# Fitting a helical minibinder to a 2Fe-2S domain

How does a helical protein grip a surface where greasy side chains sit among amides, charges and exposed loop backbone? Covering nonpolar atoms is generally favorable, but any polar group that loses its water needs a new partner. That is the problem posed by our target, a 2Fe-2S iron-sulfur cluster binding domain-containing protein from Pseudomonadota.

Target sequence: MPHITFVEPSGNQVPLDVPEGWSLMQAATANGVDGMLGECGGSCACATCHCYVDDRLMALLPPAQDNELAMLDNVAAERRPNSRLACQIKAGAALDGGTVTLPECQE

Starting minibinder, 85 residues: SIPGMFEEVNERIRRGEMSDREFRRAMRRLMRLVGRQMPRLLREIVRSGGDPELMRESDRLMEEHMRNFARMILLHKEAMRRRHQ

Predicted starting complex, target first:
Amino acid sequence: MPHITFVEPSGNQVPLDVPEGWSLMQAATANGVDGMLGECGGSCACATCHCYVDDRLMALLPPAQDNELAMLDNVAAERRPNSRLACQIKAGAALDGGTVTLPECQE
Amino acid sequence: SIPGMFEEVNERIRRGEMSDREFRRAMRRLMRLVGRQMPRLLREIVRSGGDPELMRESDRLMEEHMRNFARMILLHKEAMRRRHQ
């Protein structure tokens, strides 16, 4: 299982062992990671699976497809060059040691 | 239903009945509803030890939601472009 660290909006680091083939959204949500799909303390302002991937993941992940790009233009938090949607990232052995950061809730 | 809500928003966009502010509100509401739907299913996947059928259902739902959001966004962009003609 690849080991992926999720950094919650608070700065809290949540290391998870993610089963191969699971999306990072599935893993974070199943383990109650704050900031995924509106789970950041009950605030619904960050109600997407938007995350910032680290440099390792940037180098490894296939480019975002058109549906993901359209969604990223409409996320509540700042879109950055390393913005991805966690539902589009499937866990595999190559992603071991990766870190994703969840954006702060912004209205 | 969530698919029905997408269709209602899409019809309002097609009829020119949705301002940018209303679109953003609808977008956030639908994102919130999708976000509330997934945790229950994903917790069931964990409890089952990764039931392949539940995993496929989760993937199917998310892909369906991504398509619905993308379609709604494209319709809104097209509607905004028409206002400048």

All structures and binding verdicts here are computed predictions about the interface, untested by experiment. Each design is made from the best so far, called the parent, and is compared with it.

## The methionine-rich face of helices 2 and 3

In what direction, if any, would R32W with M62Y move binding to the target?

Prediction: Downward.

On binder helix 3, Met62 lies against the target's Met25 and Cys87, whereas tyrosine keeps only Met25. On helix 2, position 32 just grazes the target's Cys44 and Ala47 as either arginine or tryptophan. Binder Met31 also picks up the target's Met71. A rigid ring may fit position 62 less well than a flexible thioether, but either substitution could be responsible. The parent stays.

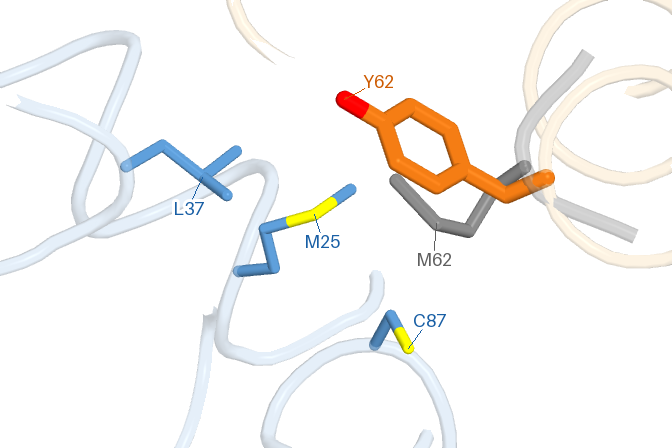
M62Y near the target's Met25, Leu37 and Cys87, with the old side chain gray, the new one orange and target residues blue. Here and below, any dashes link polar atoms that lie close in one sampled model; a bond that most other predictions lack is treated as absent in the text.

Does the design with M31I and D59Y bind more tightly than the parent?

Prediction: No, binding is expected to be weaker.

In the parent, Met31 on helix 2 rests on the target's Ala47 and Thr48. Asp59 on helix 3 hydrogen-bonds to the target's Gln26 and forms a salt bridge with its Lys90. Tyrosine cannot replace that charge, which may matter, but this design cannot be placed reliably, so its contacts are unknown. Both substitutions are dropped.

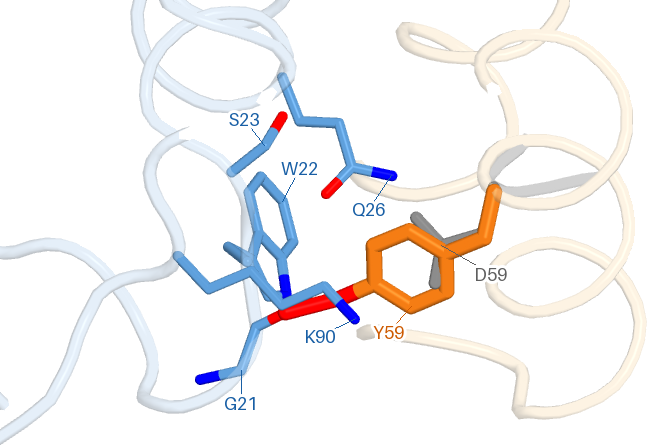
D59Y with the target's Trp22, Gln26 and Lys90.

Would the binder bind better or worse after M27Y?

Prediction: Neither, it should be similar.

Met27 on helix 2 touches the target's Asn74. Tyrosine instead lies against the target's Ala45 and hydrogen-bonds to its backbone, and the binder shifts. Binder Arg32 gains a salt bridge to the target's Glu39, while binder Asp59 loses its hydrogen bond to the target's Gln26. These and other exchanges seem to cancel, and the parent stays.

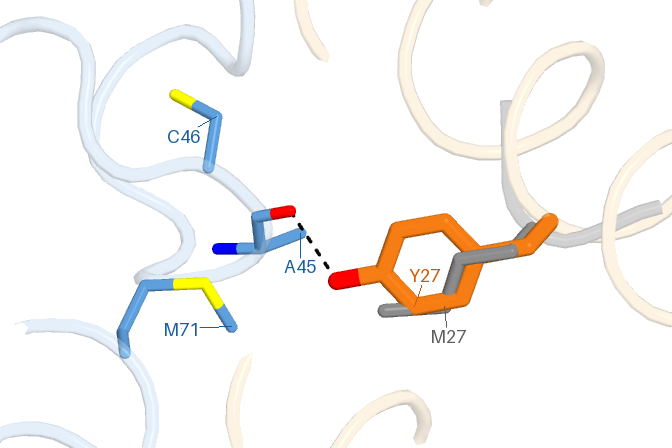
M27Y near the target's Ala45, Cys46 and Met71, with the old binder laid onto the new pose.

## Around the target's Ala47, Asn67 and Thr29

If M31E and L74R were adopted, would they be worth keeping?

Prediction: Yes, modelled binding improves with them.

Binder Glu31 keeps methionine's contact with the target's Ala47 but gives up Thr48. On helix 3, Leu74 has no lasting partner, whereas arginine reaches the target's Asn67 with a hydrogen bond. A long donor side chain suits an exposed amide, so this is a plausible source of the gain, although neither substitution is tested alone. Both enter the parent.

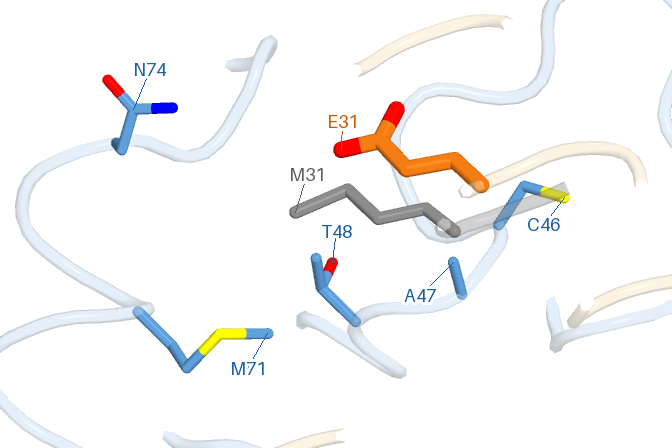
M31E beside the target's Cys46, Ala47 and Thr48.

Do R14E and E31Q make this a better binder?

Prediction: No, it comes out about the same.

Position 14, on helix 1, makes no sustained contact with either charge. Binder Gln31 sits on the target's Ala47 as glutamate does, suggesting that a negative charge is not essential there. The parent keeps Arg14 and Glu31.

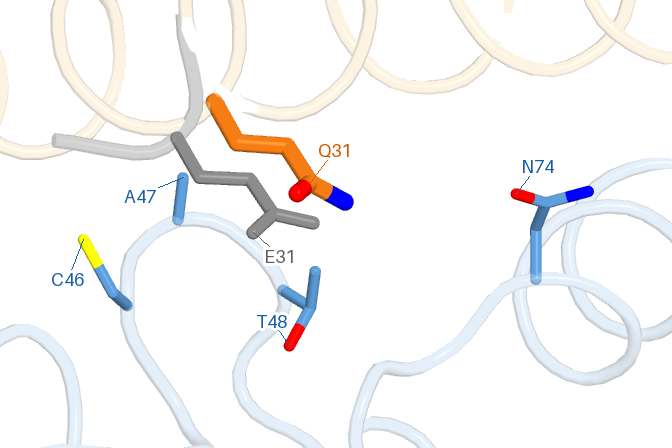
E31Q beside the target's Cys46, Ala47 and Thr48.

Which way, if any, would R28W move binding?

Prediction: In no direction; it essentially stays put.

Arg28 on helix 2 skims the target's Glu107, and tryptophan merely skims its Gly42. Binder Val34 also slips off the target's Ala47. A large ring presumably earns little without a surface to lie on, and the substitution is not kept.

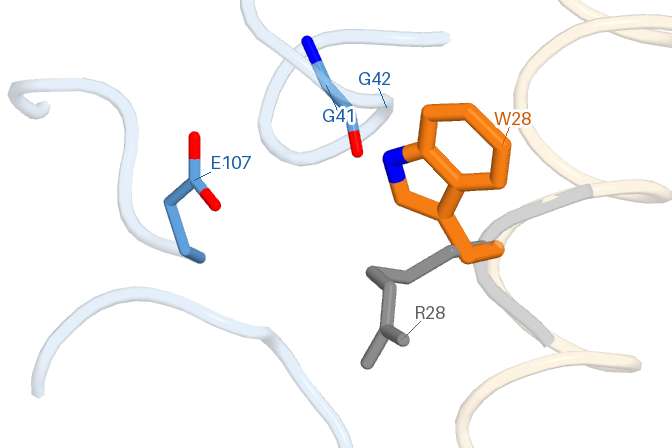
R28W near the target's Gly41, Gly42 and Glu107.

Does the L42A design hold the target more tightly than the parent?

Prediction: No, computed binding is essentially unchanged.

Leu42 on helix 2 meets the target's Gln26 and Thr29, while alanine meets Thr29 and Ala30 on the same target helix. A small side chain apparently finds enough contact here to compensate. The parent retains leucine.

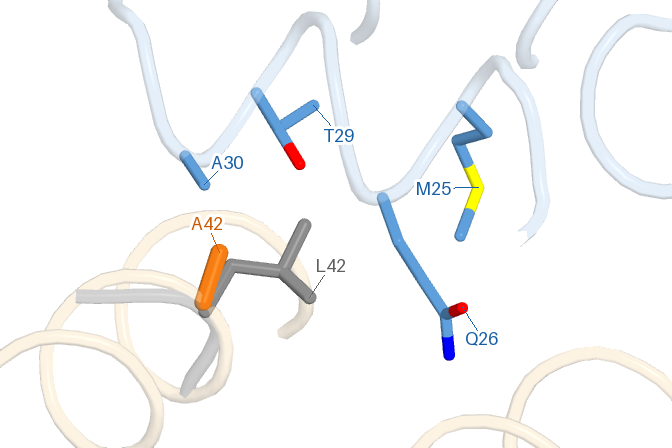
L42A facing the target's Gln26, Thr29 and Ala30.

Would binding be better or worse after R74K?

Prediction: Neither, it should be much the same.

Like arginine, binder Lys74 hydrogen-bonds to the target's Asn67. It adds a salt bridge to the target's Asp66 and touches its Ala70. Exposed salt bridges compete with water, which may be why the additions bring no clear benefit. Arg74 stays.

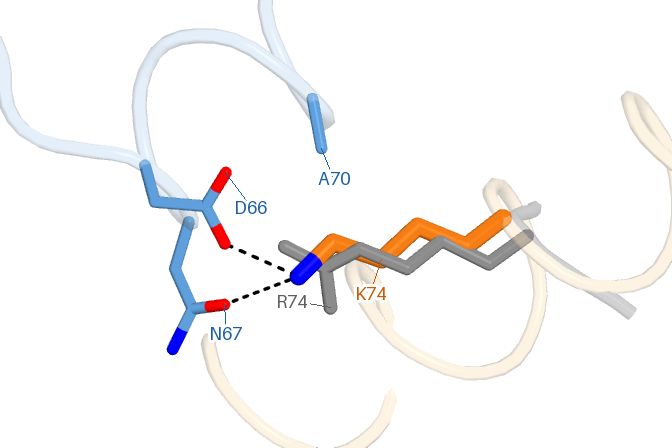
R74K with the target's Asp66, Asn67 and Ala70.

## The middle of helix 2

If P39D were adopted, would it be worth keeping?

Prediction: Yes, modelled binding improves greatly.

Binder Pro39 rests on the target's Thr29, which aspartate hardly reaches. Nearby, binder Leu42 gains the target's Trp22 and Ala30. The aspartate's own contacts do not explain so large a gain. Proline lacks a backbone amide hydrogen and strains helices, so replacing it may let helix 2 settle against the target. Asp39 joins the parent.

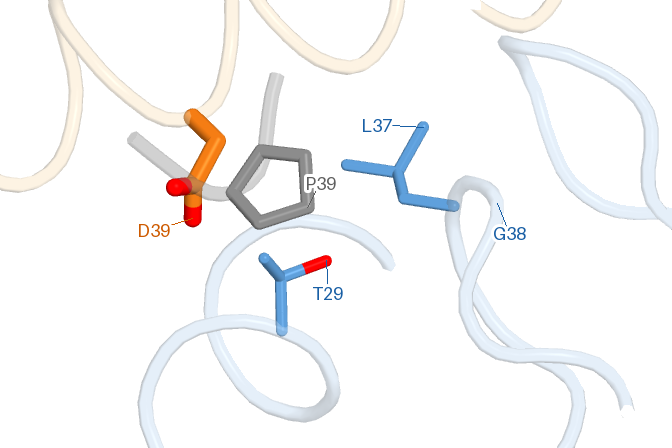
P39D near the target's Thr29, Leu37 and Gly38.

Do D39A and K77Y make this a better binder?

Prediction: No, a far worse one.

In the parent, Asp39 only brushes the target's Thr29, while Lys77 on helix 3 forms a salt bridge with the target's Asp73. The new design has no trustworthy bound arrangement to inspect. Alanine suits helices, so if position 39 simply needs to be free of proline, suspicion falls on losing the lysine's charge. A specific role for aspartate remains possible. The parent stays.

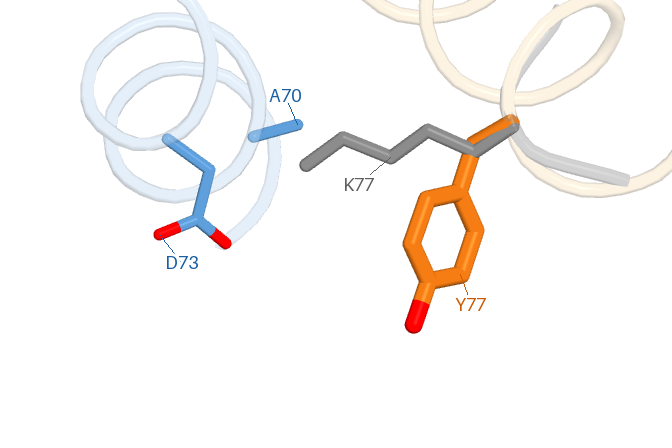
K77Y near the target's Ala70 and Asp73, with the variant laid onto the earlier design's pose.

In what direction would M27Y with G35K move binding, if at all?

Prediction: Upward.

Binder Tyr27 settles against the target's Asn74, which methionine scarcely reaches in this parent. Binder Gly35 offers little to the target's Ala47, but lysine lies along the target's Cys46 and Ala47 and hydrogen-bonds to the backbone of its Met36. A hydrocarbon stem with an amine tip seems well matched to these loops. M27Y alone is neutral in the starting design, which points toward Lys35, though the background differs. Both are carried forward.

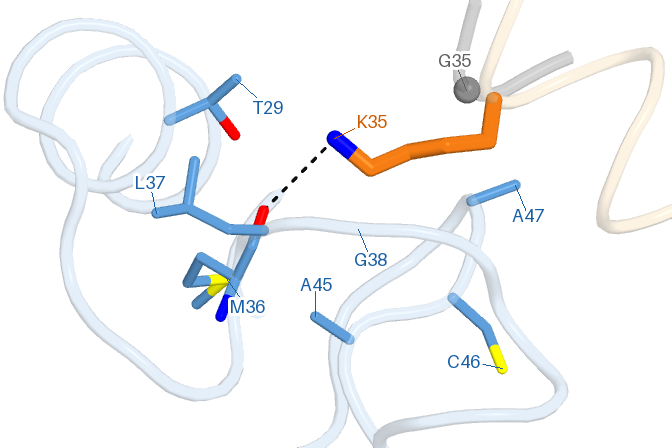
G35K among the target's Met36, Cys46 and Ala47.

Does the design with Y27M and K35A bind more tightly than this parent?

Prediction: No, binding is expected to be much weaker.

Binder Met27 again only grazes the target's Asn74. Binder Ala35 touches the target's Leu37 but loses the lysine's hydrogen bond and its contacts with Cys46 and Ala47. Binder Leu42 also leaves the target's Trp22 and Ala30, which binder Ile45 and Val46 take up. Reach at position 35 probably matters, although the tyrosine is lost too. Neither substitution is kept.

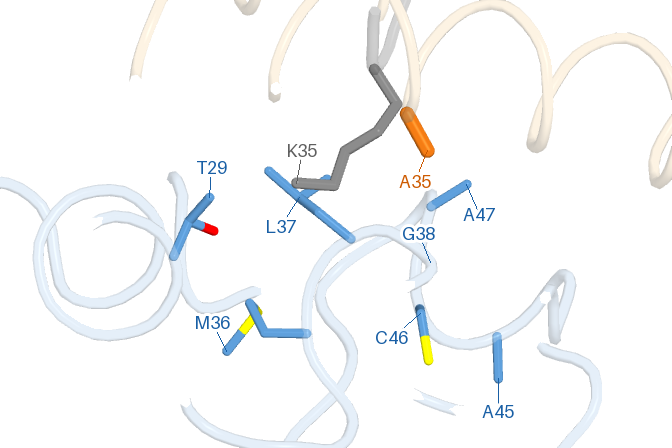
K35A among the target's Met36, Leu37, Cys46 and Ala47.

Would the binder bind better or worse after K35S and M62Y?

Prediction: Far worse.

Binder Ser35 hydrogen-bonds to the backbone of the target's Ala47 instead of Met36, and lacks the lysine's packing. Binder Tyr62 keeps methionine's partners, the target's Met25 and Cys87, but neighboring Met66 on the binder loses the target's Leu85. Shortening position 35 and enlarging position 62 may each cost something. The parent stays.

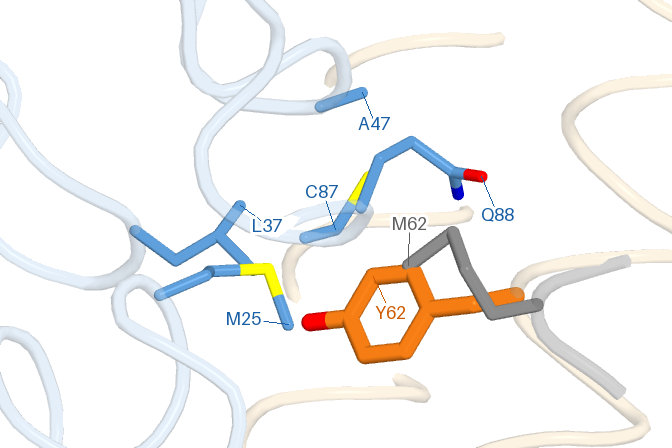
M62Y with the target's Met25, Cys87 and Gln88.

## The target's Trp22 and Met25 patch, and the interface edges

If L42Y were adopted, would it be worth keeping?

Prediction: No, modelled binding declines sharply.

Binder Leu42 spans the target's Trp22, Gln26, Thr29 and Ala30. Tyrosine keeps Gln26 and Thr29 but trades the others for the target's Met25, and binder Val34 loses the target's Ala47. Since alanine is tolerated in an earlier parent, the likely trouble is the bulk or hydroxyl of tyrosine. Leucine remains.

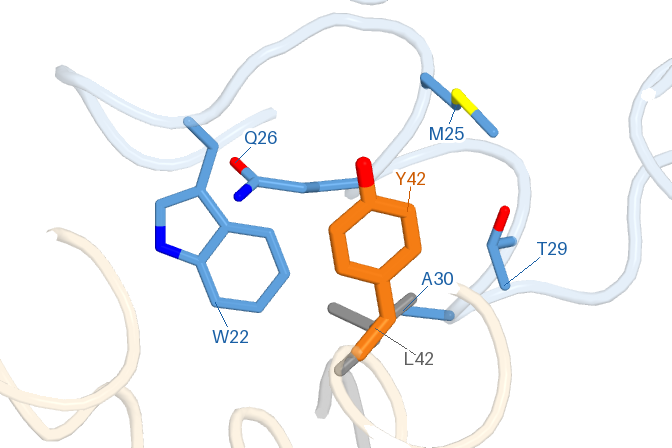
L42Y facing the target's Trp22, Met25, Gln26 and Thr29.

Do M62E and A70Q make this a better binder?

Prediction: No, a much worse one.

On the parent's helix 3, Met62 covers the target's Met25 and Cys87, and Ala70 sits against its Asn67. The new design's placement is too uncertain to read contacts from. Burying a carboxylate against sulfur-bearing side chains should be costly, and glutamine might crowd a space that fits alanine, but the effects cannot be separated. Both substitutions are dropped.

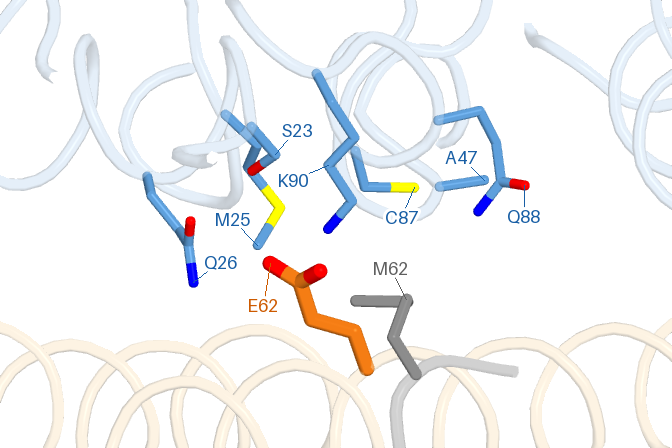
M62E near the target's Met25, Cys87 and Lys90.

Which way, if any, would M55Y move binding?

Prediction: Steeply downward.

Met55 on helix 3 leans on the target's Trp22. Tyrosine keeps that contact and even adds a hydrogen bond to it, so the contacts do not explain the loss. Perhaps a flexible chain follows the indole surface more easily than a rigid ring does. Met55 stays.

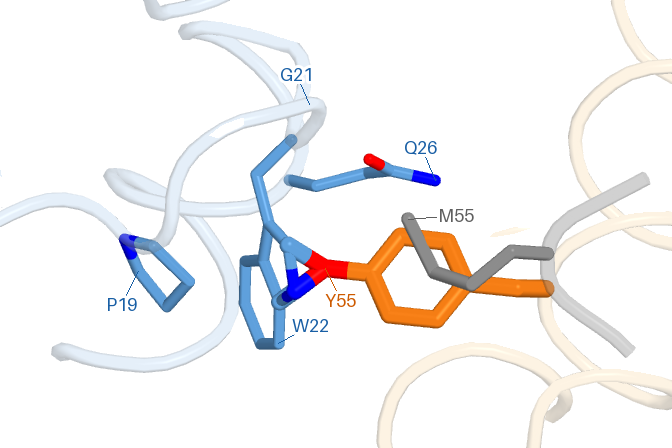
M55Y beside the target's Gly21, Trp22 and Gln26.

Does the design with R28L and R67I bind more tightly than the parent?

Prediction: No, computed binding is weaker.

Binder Arg28 lightly brushes the target's Cys40, Ser43 and Glu107, and leucine brushes only its Gly42. Position 67 on helix 3 hardly meets the target's Asn67 either way, while binder Met66 trades the target's Leu85 for that asparagine. These contacts explain little, though removing positive charges near an acidic target could contribute. The parent stays.

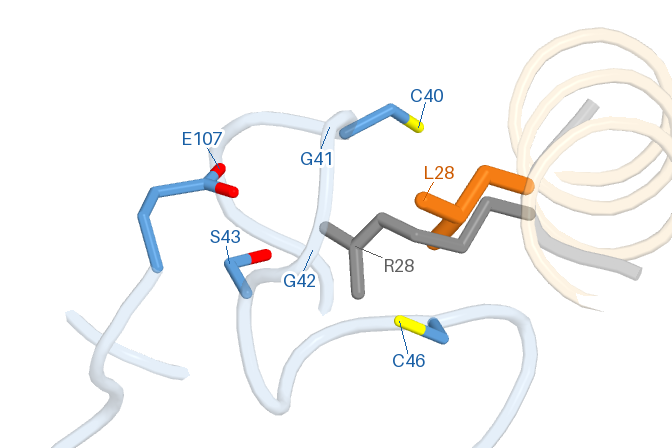
R28L near the target's Cys40, Gly42, Ser43 and Glu107.

## The whole interface

The best design carries M27Y, M31E, G35K, P39D and L74R. It is predicted to bind far better than the starting design, with a confidently modelled interface.

Final sequence: SIPGMFEEVNERIRRGEMSDREFRRAYRRLERLVKRQMDRLLREIVRSGGDPELMRESDRLMEEHMRNFARMIRLHKEAMRRRHQ

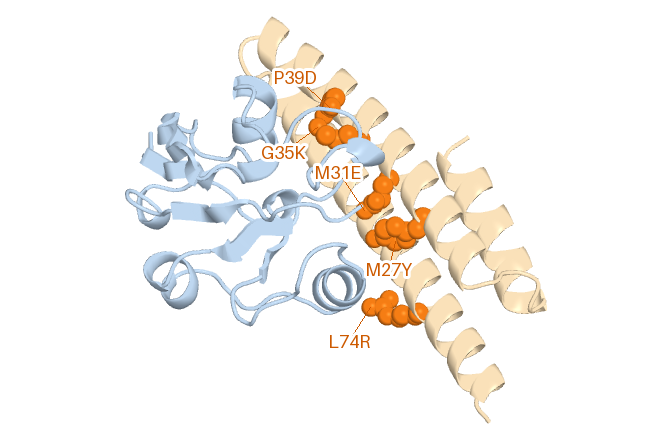
The final complex, with the target pale blue, the binder pale orange and side chains that differ from the start shown as orange spheres.

What, then, does this target want? Along binder helix 3, the predictions favor flexible nonpolar side chains: Met55 on the target's Trp22, and Met62 on its Met25 and Cys87. Binder Met66, Phe69 and Ile73 continue that surface over the target's Met71, though they are never varied.

On binder helix 2, they favor a modest aliphatic residue at 42 and aspartate over proline at 39. They also favor a long hydrogen-bond donor, Lys35, reaching the target's loop backbone, in company with Tyr27 against the target's Asn74. Binder position 31 appears to accept glutamate or glutamine.

Around this core, the favored design pairs polar groups: binder Asp59 with the target's Lys90, Lys77 with its Asp73, and Arg32 with its Glu39. Arginine or lysine at binder position 74 serves the target's Asn67.

The predictions argue most clearly against tyrosine at binder positions 42 and 55, and against proline at 39. With less certainty, because the substitutions come in pairs, they also disfavor a ring or a charge at 62, a short side chain at 35, tyrosine in place of the charges at 59 or 77, and replacing both Arg28 and Arg67 with nonpolar residues.